# Side-chain replacements in a minibinder against a putative transcriptional regulator

The target is a putative transcriptional regulator from Staphylococcaceae, possibly a single domain of it.

Target sequence: MLENDYAKLLIKKRRSLNMTQSEVAIKVGISRTYYTDIENGRSFPSGRTMLKINEVLPIFFIINDANRDYKEA

Starting minibinder, 85 residues: MSALERFYRQIREVVGILNKLATKPEYRRLVDELAAIVAEGRESAIDRAEAALRKLLEALKNDPNMKLAYAITEVGLEYIKRYRQ

Computed backbone of the complex, before any changes:
């Protein structure tokens, strides 16, 4: 929930896709340093940046959050 | 799924995250106001949803412990902007 939770989700998703921090930054269109700062909790992204990151590392998804512990069907 | 249904699914995700982040009674009250508008699910409610998001954004901007909530509120406003394009 706090900044630590967002950063942990980013790291987990990035690793699951076998991507480096540099590769994510390039695909998102931000500097590597800025992405690294976000992932390490040194910066918080703007909402617009969060959406750009989500296009590369999909984290936000209401259906997934609502059904994280269960399958609904 | 219609564009309106997709939009409200996105906004409900924003509300869900904000419910977890709203630690002060004032923030909870504002998130509840937003949630009630979002629950209507109507296109005619979008202007009121935007106003509720901007009210919340203003309340959060001076709280250094609410940077994530501020960014999530900005996501909500971005979803509105994209829906109207």
């Amino acid at each position: 929930m706090l900044e630590n939770d967002y950063a942990k989700l980013l790291i987990k998703k990035r690793r699951s896709l076998n991507m480096t921090q540099s590769e994510v930054a390039i695909k998102v269109g931000i500097s590597r340093t800025y992405y690294t700062d976000i992932e390490n909790g040194r910066s918080f992204p703007s909402g617009r940046t969060m959406l750009k990151i989500n296009e590369v590392l999909p984290i936000f998804f209401i259906i997934n959050d609502a059904n994280r512990d269960y399958k609904e069907a | 799924m219609s564009a309106l249904e997709r939009f409200y699914r996105q906004i409900r995700e924003v509300v869900g995250i904000l419910n977890k982040l709203a630690t002060k009674p004032e923030y909870r009250r504002l998130v509840d106001e937003l949630a009630a508008i979002v629950a209507e699910g109507r296109e005619s409610a979008i202007d009121r949803a935007e106003a509720a998001l901007r009210k919340l954004l203003e309340a959060l901007k001076n709280d250094p412990n609410m940077k994530l909530a501020y960014a999530i509120t900005e996501v909500g406003l971005e979803y509105i902007k994209r829906y109207r394009q």

All structures and binding outcomes here are computed predictions, and none comes from an experiment.

## Glu78Asp + Arg82Lys

Glu78Asp + Arg82Lys, in binder helix 4, is computed to be unfavorable against the starting design, which remains the current lead. Glu78 rests against target Leu51, and Arg82 grazes target Leu51 and Glu55. Both replacements are shorter and may cover that leucine less well, but the variant has no reliable placement to confirm this.

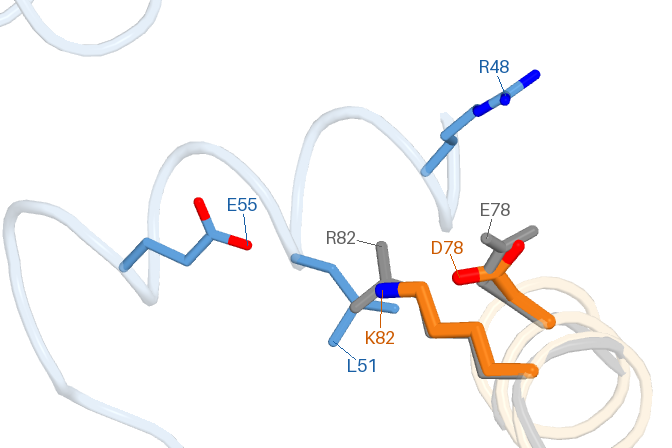
Glu78Asp + Arg82Lys overlaid on the lead's pose, with old side chains gray, new ones orange, and target Arg48, Leu51 and Glu55 blue. Here and below, any dashes link polar atoms that lie close in one sampled model; the text follows the consensus of the predictions, so the two can differ.

## Glu13Arg + Arg82Lys

The calculation disfavors Glu13Arg + Arg82Lys. Glu13, in binder helix 1, lies against target Phe60, Phe61 and Ile62 and hydrogen-bonds to the backbone of the last two. Arginine, a donor where glutamate is an acceptor, only brushes Phe61. The binder shifts, Lys82 finds no steady partner, and binder Leu68 loses target Leu2. The missing hydrogen bonds are a plausible part of the cost.

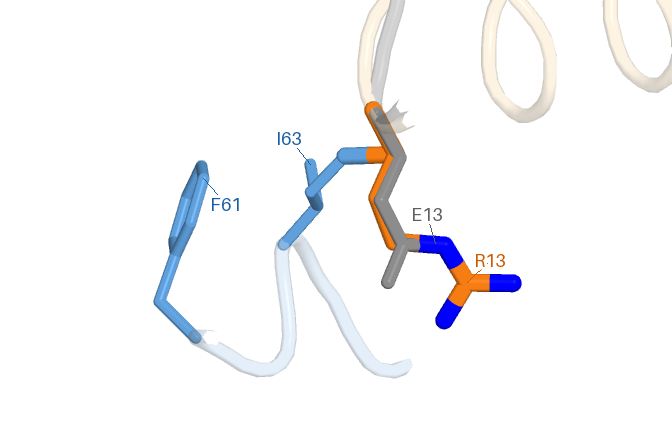
Glu13Arg near target Phe61 and Ile63, with the old binder overlaid on the new pose.

## Glu13Arg + Lys20Tyr

Glu13Arg + Lys20Tyr, both in helix 1, is expected to hurt. It removes the glutamate that bonds to the target backbone and puts a ring where Lys20 lightly touches target Met1. The variant cannot be placed with confidence. Suspicion falls on Arg13, shared with the previous variant, though it is not tested alone.

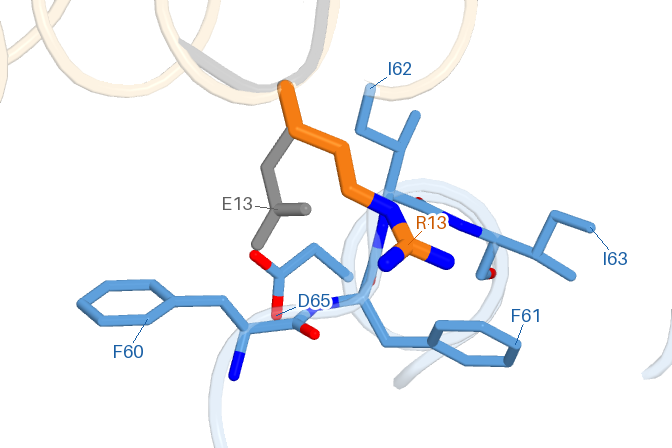
Glu13Arg overlaid on the lead's pose, beside target Phe60, Phe61, Ile62, Ile63 and Asp65.

## Leu68Phe + Glu74His

Leu68Phe + Glu74His is strongly disfavored. In binder helix 4, Leu68 sits among target Leu2, Phe44 and Met50, while Glu74 hydrogen-bonds to the backbone of target Gly47. No dependable binding mode emerges. A rigid phenyl ring may fit the leucine's space poorly, and histidine may be unable to reproduce the carboxylate's bond.

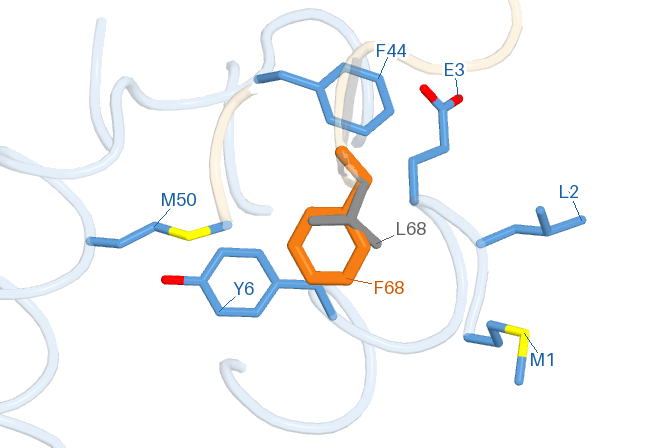
Leu68Phe superimposed on the lead's pose, among target Met1, Leu2, Glu3, Tyr6, Phe44 and Met50.

## Lys20Tyr + Tyr79His

The pair Lys20Tyr + Tyr79His is computed to be unfavorable. Binder Lys20 has only a glancing contact with target Met1, whereas Tyr79 in helix 4 leans on target Leu51. The smaller, more polar histidine could be a poorer partner for leucine, but the variant's position is uncertain and either replacement may be responsible.

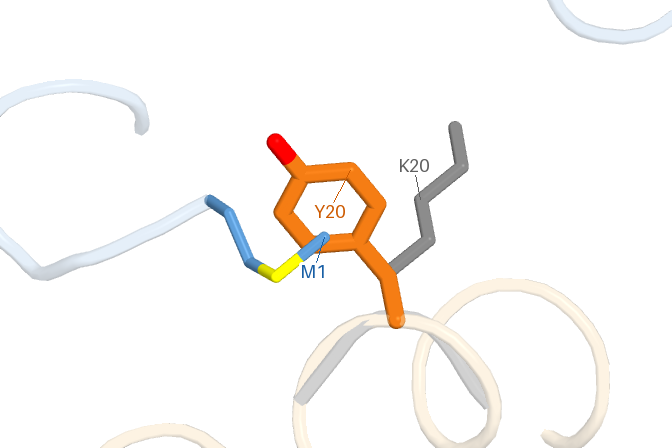
Lys20Tyr overlaid on the lead's pose, next to target Met1.

## Ala71Pro + Lys81Gln

Ala71Pro + Lys81Gln, both in helix 4, is expected to hurt. Ala71 contacts target Met50, and Lys81 sits near the like charge of target Arg48. Glutamine should ease that repulsion, but proline inside a helix removes a backbone hydrogen bond and may outweigh any benefit. The modelled complex is too uncertain to tell.

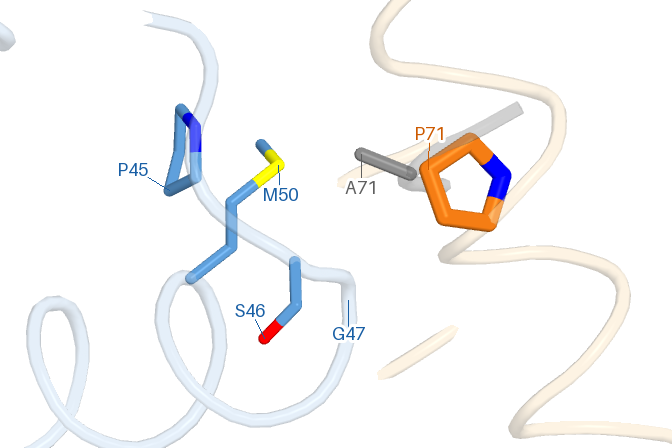
Ala71Pro with target Pro45, Ser46, Gly47 and Met50.

## Glu13Phe + Lys20Ile

The calculation heavily disfavors Glu13Phe + Lys20Ile. Both helix 1 positions become hydrophobic, and the binder finds no convincing placement. A phenylalanine side chain cannot keep Glu13's bonds to the backbone of target Phe61 and Ile62, and it may be too bulky here. The effect of replacing Lys20, which skims target Met1, cannot be separated out.

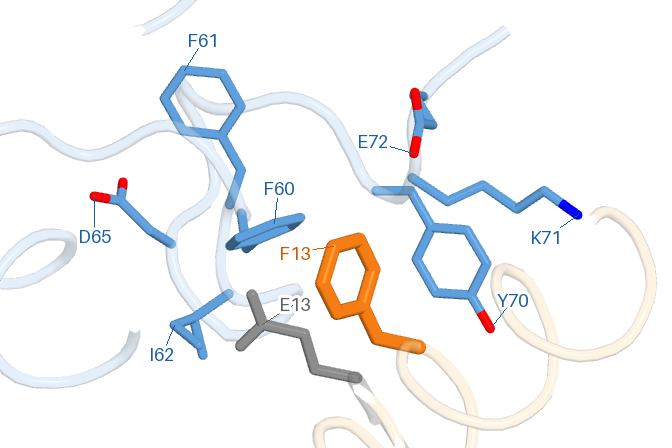
Glu13Phe with target Phe60, Phe61, Ile62 and nearby residues.

## Arg9Asp + Arg12Val

Arg9Asp + Arg12Val is computed to be about neutral and is not carried forward. In binder helix 1, Asp9 contacts target Ile63 as arginine does, and position 12 has no steady partner before or after. Binder Glu13 gains a bond to the Ile63 backbone and Ala71 reaches target Phe44, while Leu68 loses target Leu2. Neither arginine's charge appears essential.

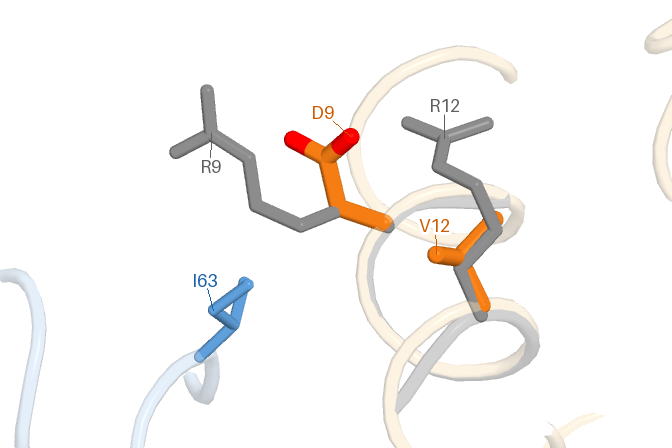
Arg9Asp + Arg12Val and target Ile63, with the old binder overlaid on the new pose.

## Tyr79Glu + Arg82Leu

Tyr79Glu + Arg82Leu, in helix 4, is disfavored. Position 79 trades its contact with target Leu51 for a salt bridge to target Arg48, which Leu82 only grazes. The binder moves, bringing its Glu13, Lys20 and Leu68 against target Leu51, Phe60 and Tyr6, respectively. Meanwhile its Leu68 leaves target Leu2, Glu74 loses the bond to target Gly47, and Glu78 leaves Leu51. The new contacts apparently do not repay these losses.

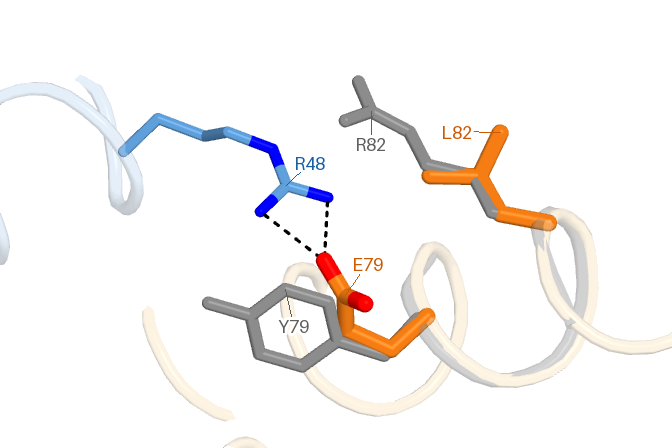
Tyr79Glu + Arg82Leu near target Arg48, with the old binder superimposed on the new pose.

## Lys20Val + Glu78Ala

Lys20Val + Glu78Ala is computed to be highly unfavorable. Binder Lys20 hardly meets target Met1, but Glu78 lies along target Leu51, which alanine is probably too short to reach. That would fit the earlier result with Asp78, though no trustworthy pose emerges and Val20 may share the blame.

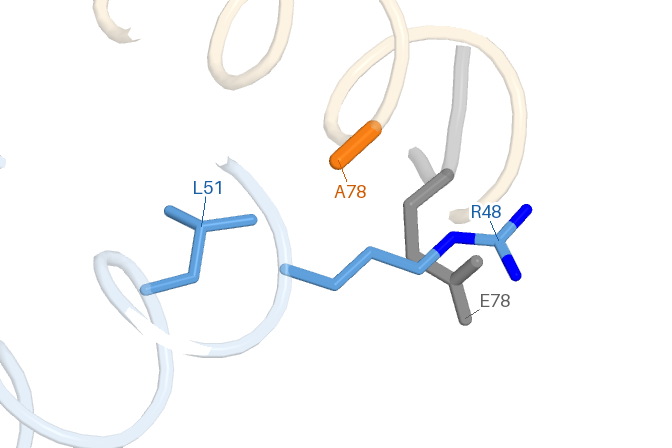
Glu78Ala with target Arg48 and Leu51.

## Gln10Lys + Ala71Val

Gln10Lys + Ala71Val is expected to hurt. Position 10 in helix 1 exchanges a faint contact with target Ile62 for one with Ile63. In helix 4, Val71 keeps alanine's partner, target Met50, and adds target Phe44 and Pro45. These contacts do not explain the outcome, although valine's branched side chain generally suits a helix less well than alanine.

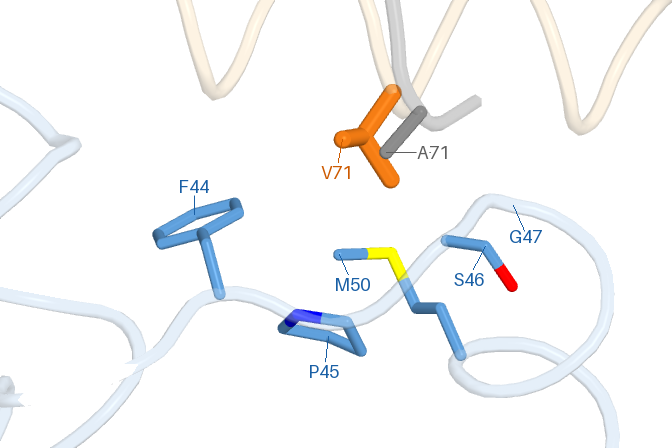
Ala71Val with target Phe44, Pro45, Ser46, Gly47 and Met50.

## Arg9Trp + Ala71His

Arg9Trp + Ala71His is sharply disfavored by the calculation. Rings replace binder Arg9, which contacts target Ile63, and Ala71, which sits against target Met50. Histidine may crowd a space suited to a methyl group, but the binder's placement is unresolved and tryptophan could also contribute.

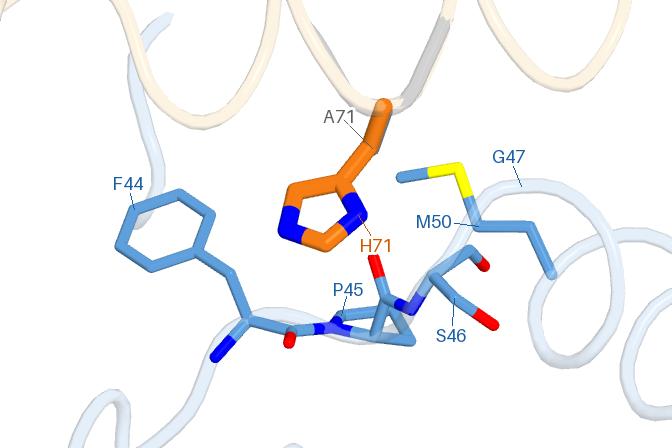
Ala71His overlaid on the lead's pose, near target Phe44, Pro45, Ser46, Gly47 and Met50.

## Glu74Tyr + Glu78Asp

Glu74Tyr + Glu78Asp, in helix 4, is expected to hurt badly. A large ring replaces the carboxylate bonded to the backbone of target Gly47, and the side chain against target Leu51 is shortened. The complex is not reliably modelled. Since the earlier Asp78 variant suffers less, Tyr74 may add a cost of its own.

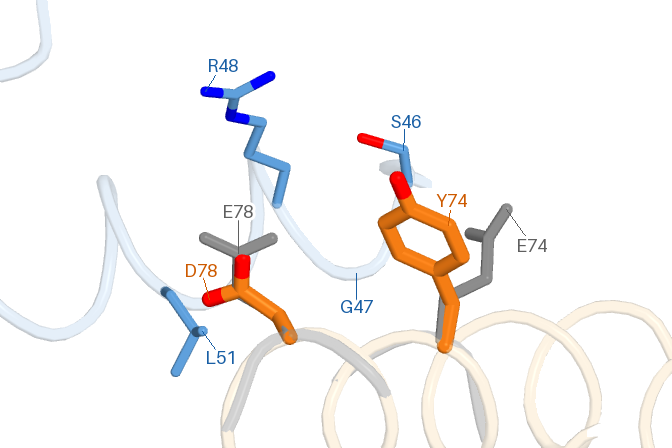
Glu74Tyr + Glu78Asp superimposed on the lead's pose, beside target Ser46, Gly47, Arg48 and Leu51.

## Arg9Pro + Lys67Arg

Arg9Pro + Lys67Arg is computed to be favorable, and this variant becomes the current lead. In helix 1, Pro9 retains only a trace of arginine's contact with target Ile63. In helix 4, Arg67 rests on target Phe44 as lysine does, and binder Ile72 gains target Phe61. Arginine's flat guanidinium group may suit an aromatic neighbor, or proline may adjust how helix 1 sits. Neither replacement can be credited alone.

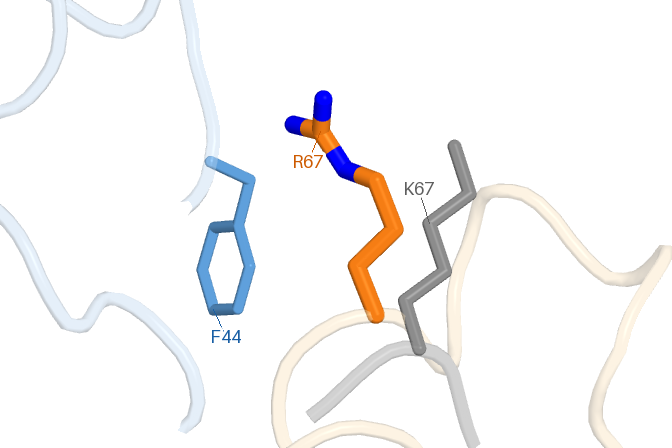
Lys67Arg with target Phe44.

## Glu13Ile + Ile72Met

Added to the current lead, Glu13Ile + Ile72Met is expected to help, and both replacements are carried forward. Position 13 gives up its bonds to the backbone of target Phe61 and Ile62 and settles against target Phe60. In helix 4, Ile72 touches both phenylalanines, whereas Met72 keeps only Phe60.

The binder shifts: its Ile17, Val75 and Tyr79 leave target Phe61, and Ile17 gains target Ile63 and Asn64, with a backbone hydrogen bond to the latter. Glutamate's bonds are thus dispensable in this pose, perhaps because hydrophobic contact around Phe60 and the new Ile17 contacts compensate.

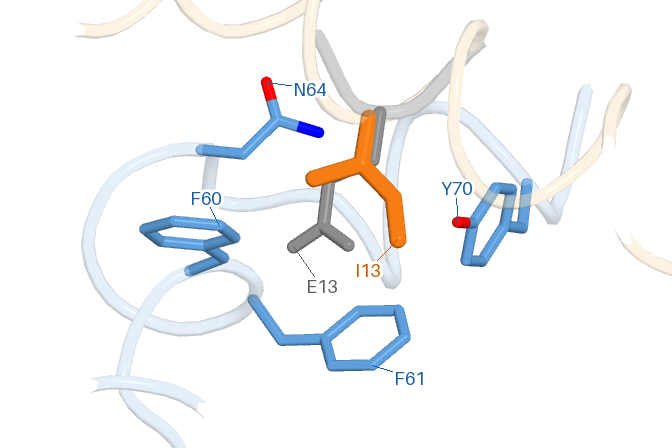
Glu13Ile near target Phe60, Phe61, Asn64 and Tyr70, with the old binder overlaid on the new pose.

## Ile13Val + Ile17Leu

Ile13Val + Ile17Leu, in helix 1, is strongly disfavored relative to the new lead. The binder moves, and where Ile13 presses on target Phe60, the smaller valine only skims Phe60, Phe61 and Asn64. Leu17 keeps target Ile63 but loses Phe60 and Asn64, including the hydrogen bond. Hydrophobicity alone seems insufficient here, with length or branching also mattering.

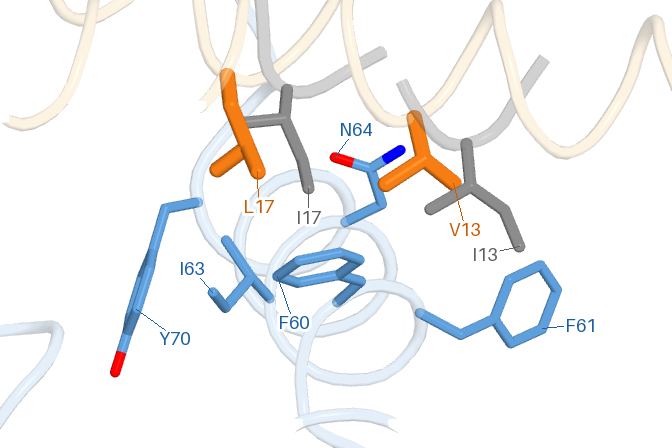
Ile13Val + Ile17Leu with target Phe60, Phe61, Ile63, Asn64 and Tyr70.

## Gly16Pro + Glu74Met

Gly16Pro + Glu74Met is computed to be very unfavorable. Binder Gly16 lightly touches target Asn64, and proline there may distort helix 1. Methionine resembles glutamate in length but lacks the carboxylate that bonds to target Gly47. Without a credible pose, both explanations stay open.

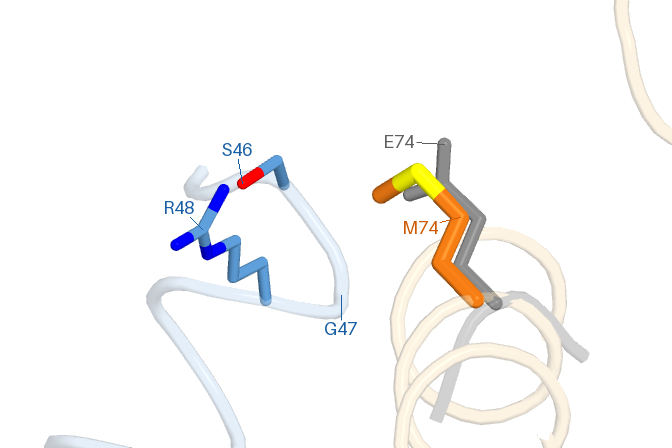
Glu74Met overlaid on the lead's pose, next to target Ser46, Gly47 and Arg48.

## Arg67Tyr + Val75Leu

Arg67Tyr + Val75Leu, in helix 4, is expected to hurt severely. In the current lead, Arg67 contacts target Phe44 and forms a salt bridge with target Glu3, which neutral tyrosine cannot do. Val75 nestles among target Gly47, Leu51 and Phe60, where leucine may be too large. The variant's placement is too doubtful to distinguish these causes.

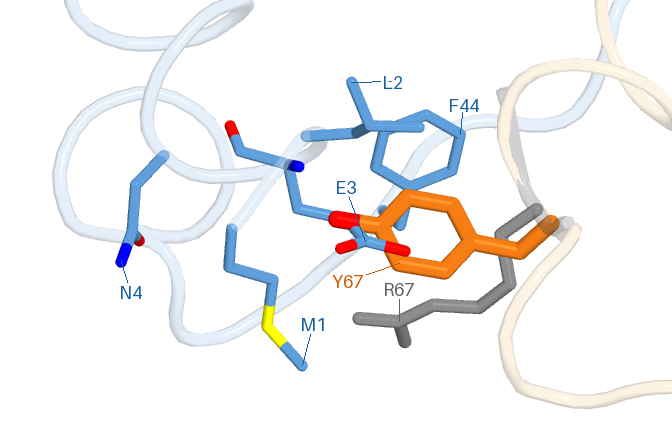
Arg67Tyr superimposed on the lead's pose, near target Met1, Leu2, Glu3, Asn4 and Phe44.

## Arg9Pro + Glu13Ile + Lys67Arg + Ile72Met

The best design overall carries these four replacements. The calculation favors it greatly over the starting design, and its interface is predicted with confidence.

Final sequence: MSALERFYPQIRIVVGILNKLATKPEYRRLVDELAAIVAEGRESAIDRAEAALRKLLEALKNDPNMRLAYAMTEVGLEYIKRYRQ

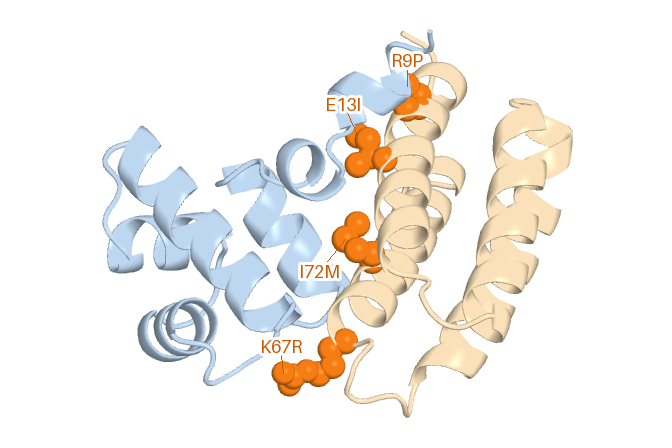
The whole final complex, with the target pale blue, the binder pale orange, and side chains that differ from the start as orange spheres.

## What the predictions favor against this target

The predictions favor a closely fitted hydrophobic center, with binder Ile13, Ile17, Met72 and Val75 around target Phe60, and Ile17 also reaching target Ile63 and Asn64. Beside it, they favor leucine at binder position 68 against target Phe44 and Met50, and a small alanine at 71 against Met50.

Polar side chains complete the modelled interface. Binder position 74 suits an acceptor for the backbone of target Gly47. Arginines at 67 and 82 pair with target Glu3 and Glu55, respectively. Binder Glu78, Tyr79 and Arg82 are long enough to cover target Leu51, and Lys20 rests on target Asn64.

Because replacements come in pairs, the warnings are tentative. The predictions argue against enlarging binder positions 68, 71 or 75, shortening 78, placing arginine or phenylalanine at 13, reshaping the isoleucines at 13 and 17, and giving up Lys20, Glu74, Tyr79 or the positive charge at 67.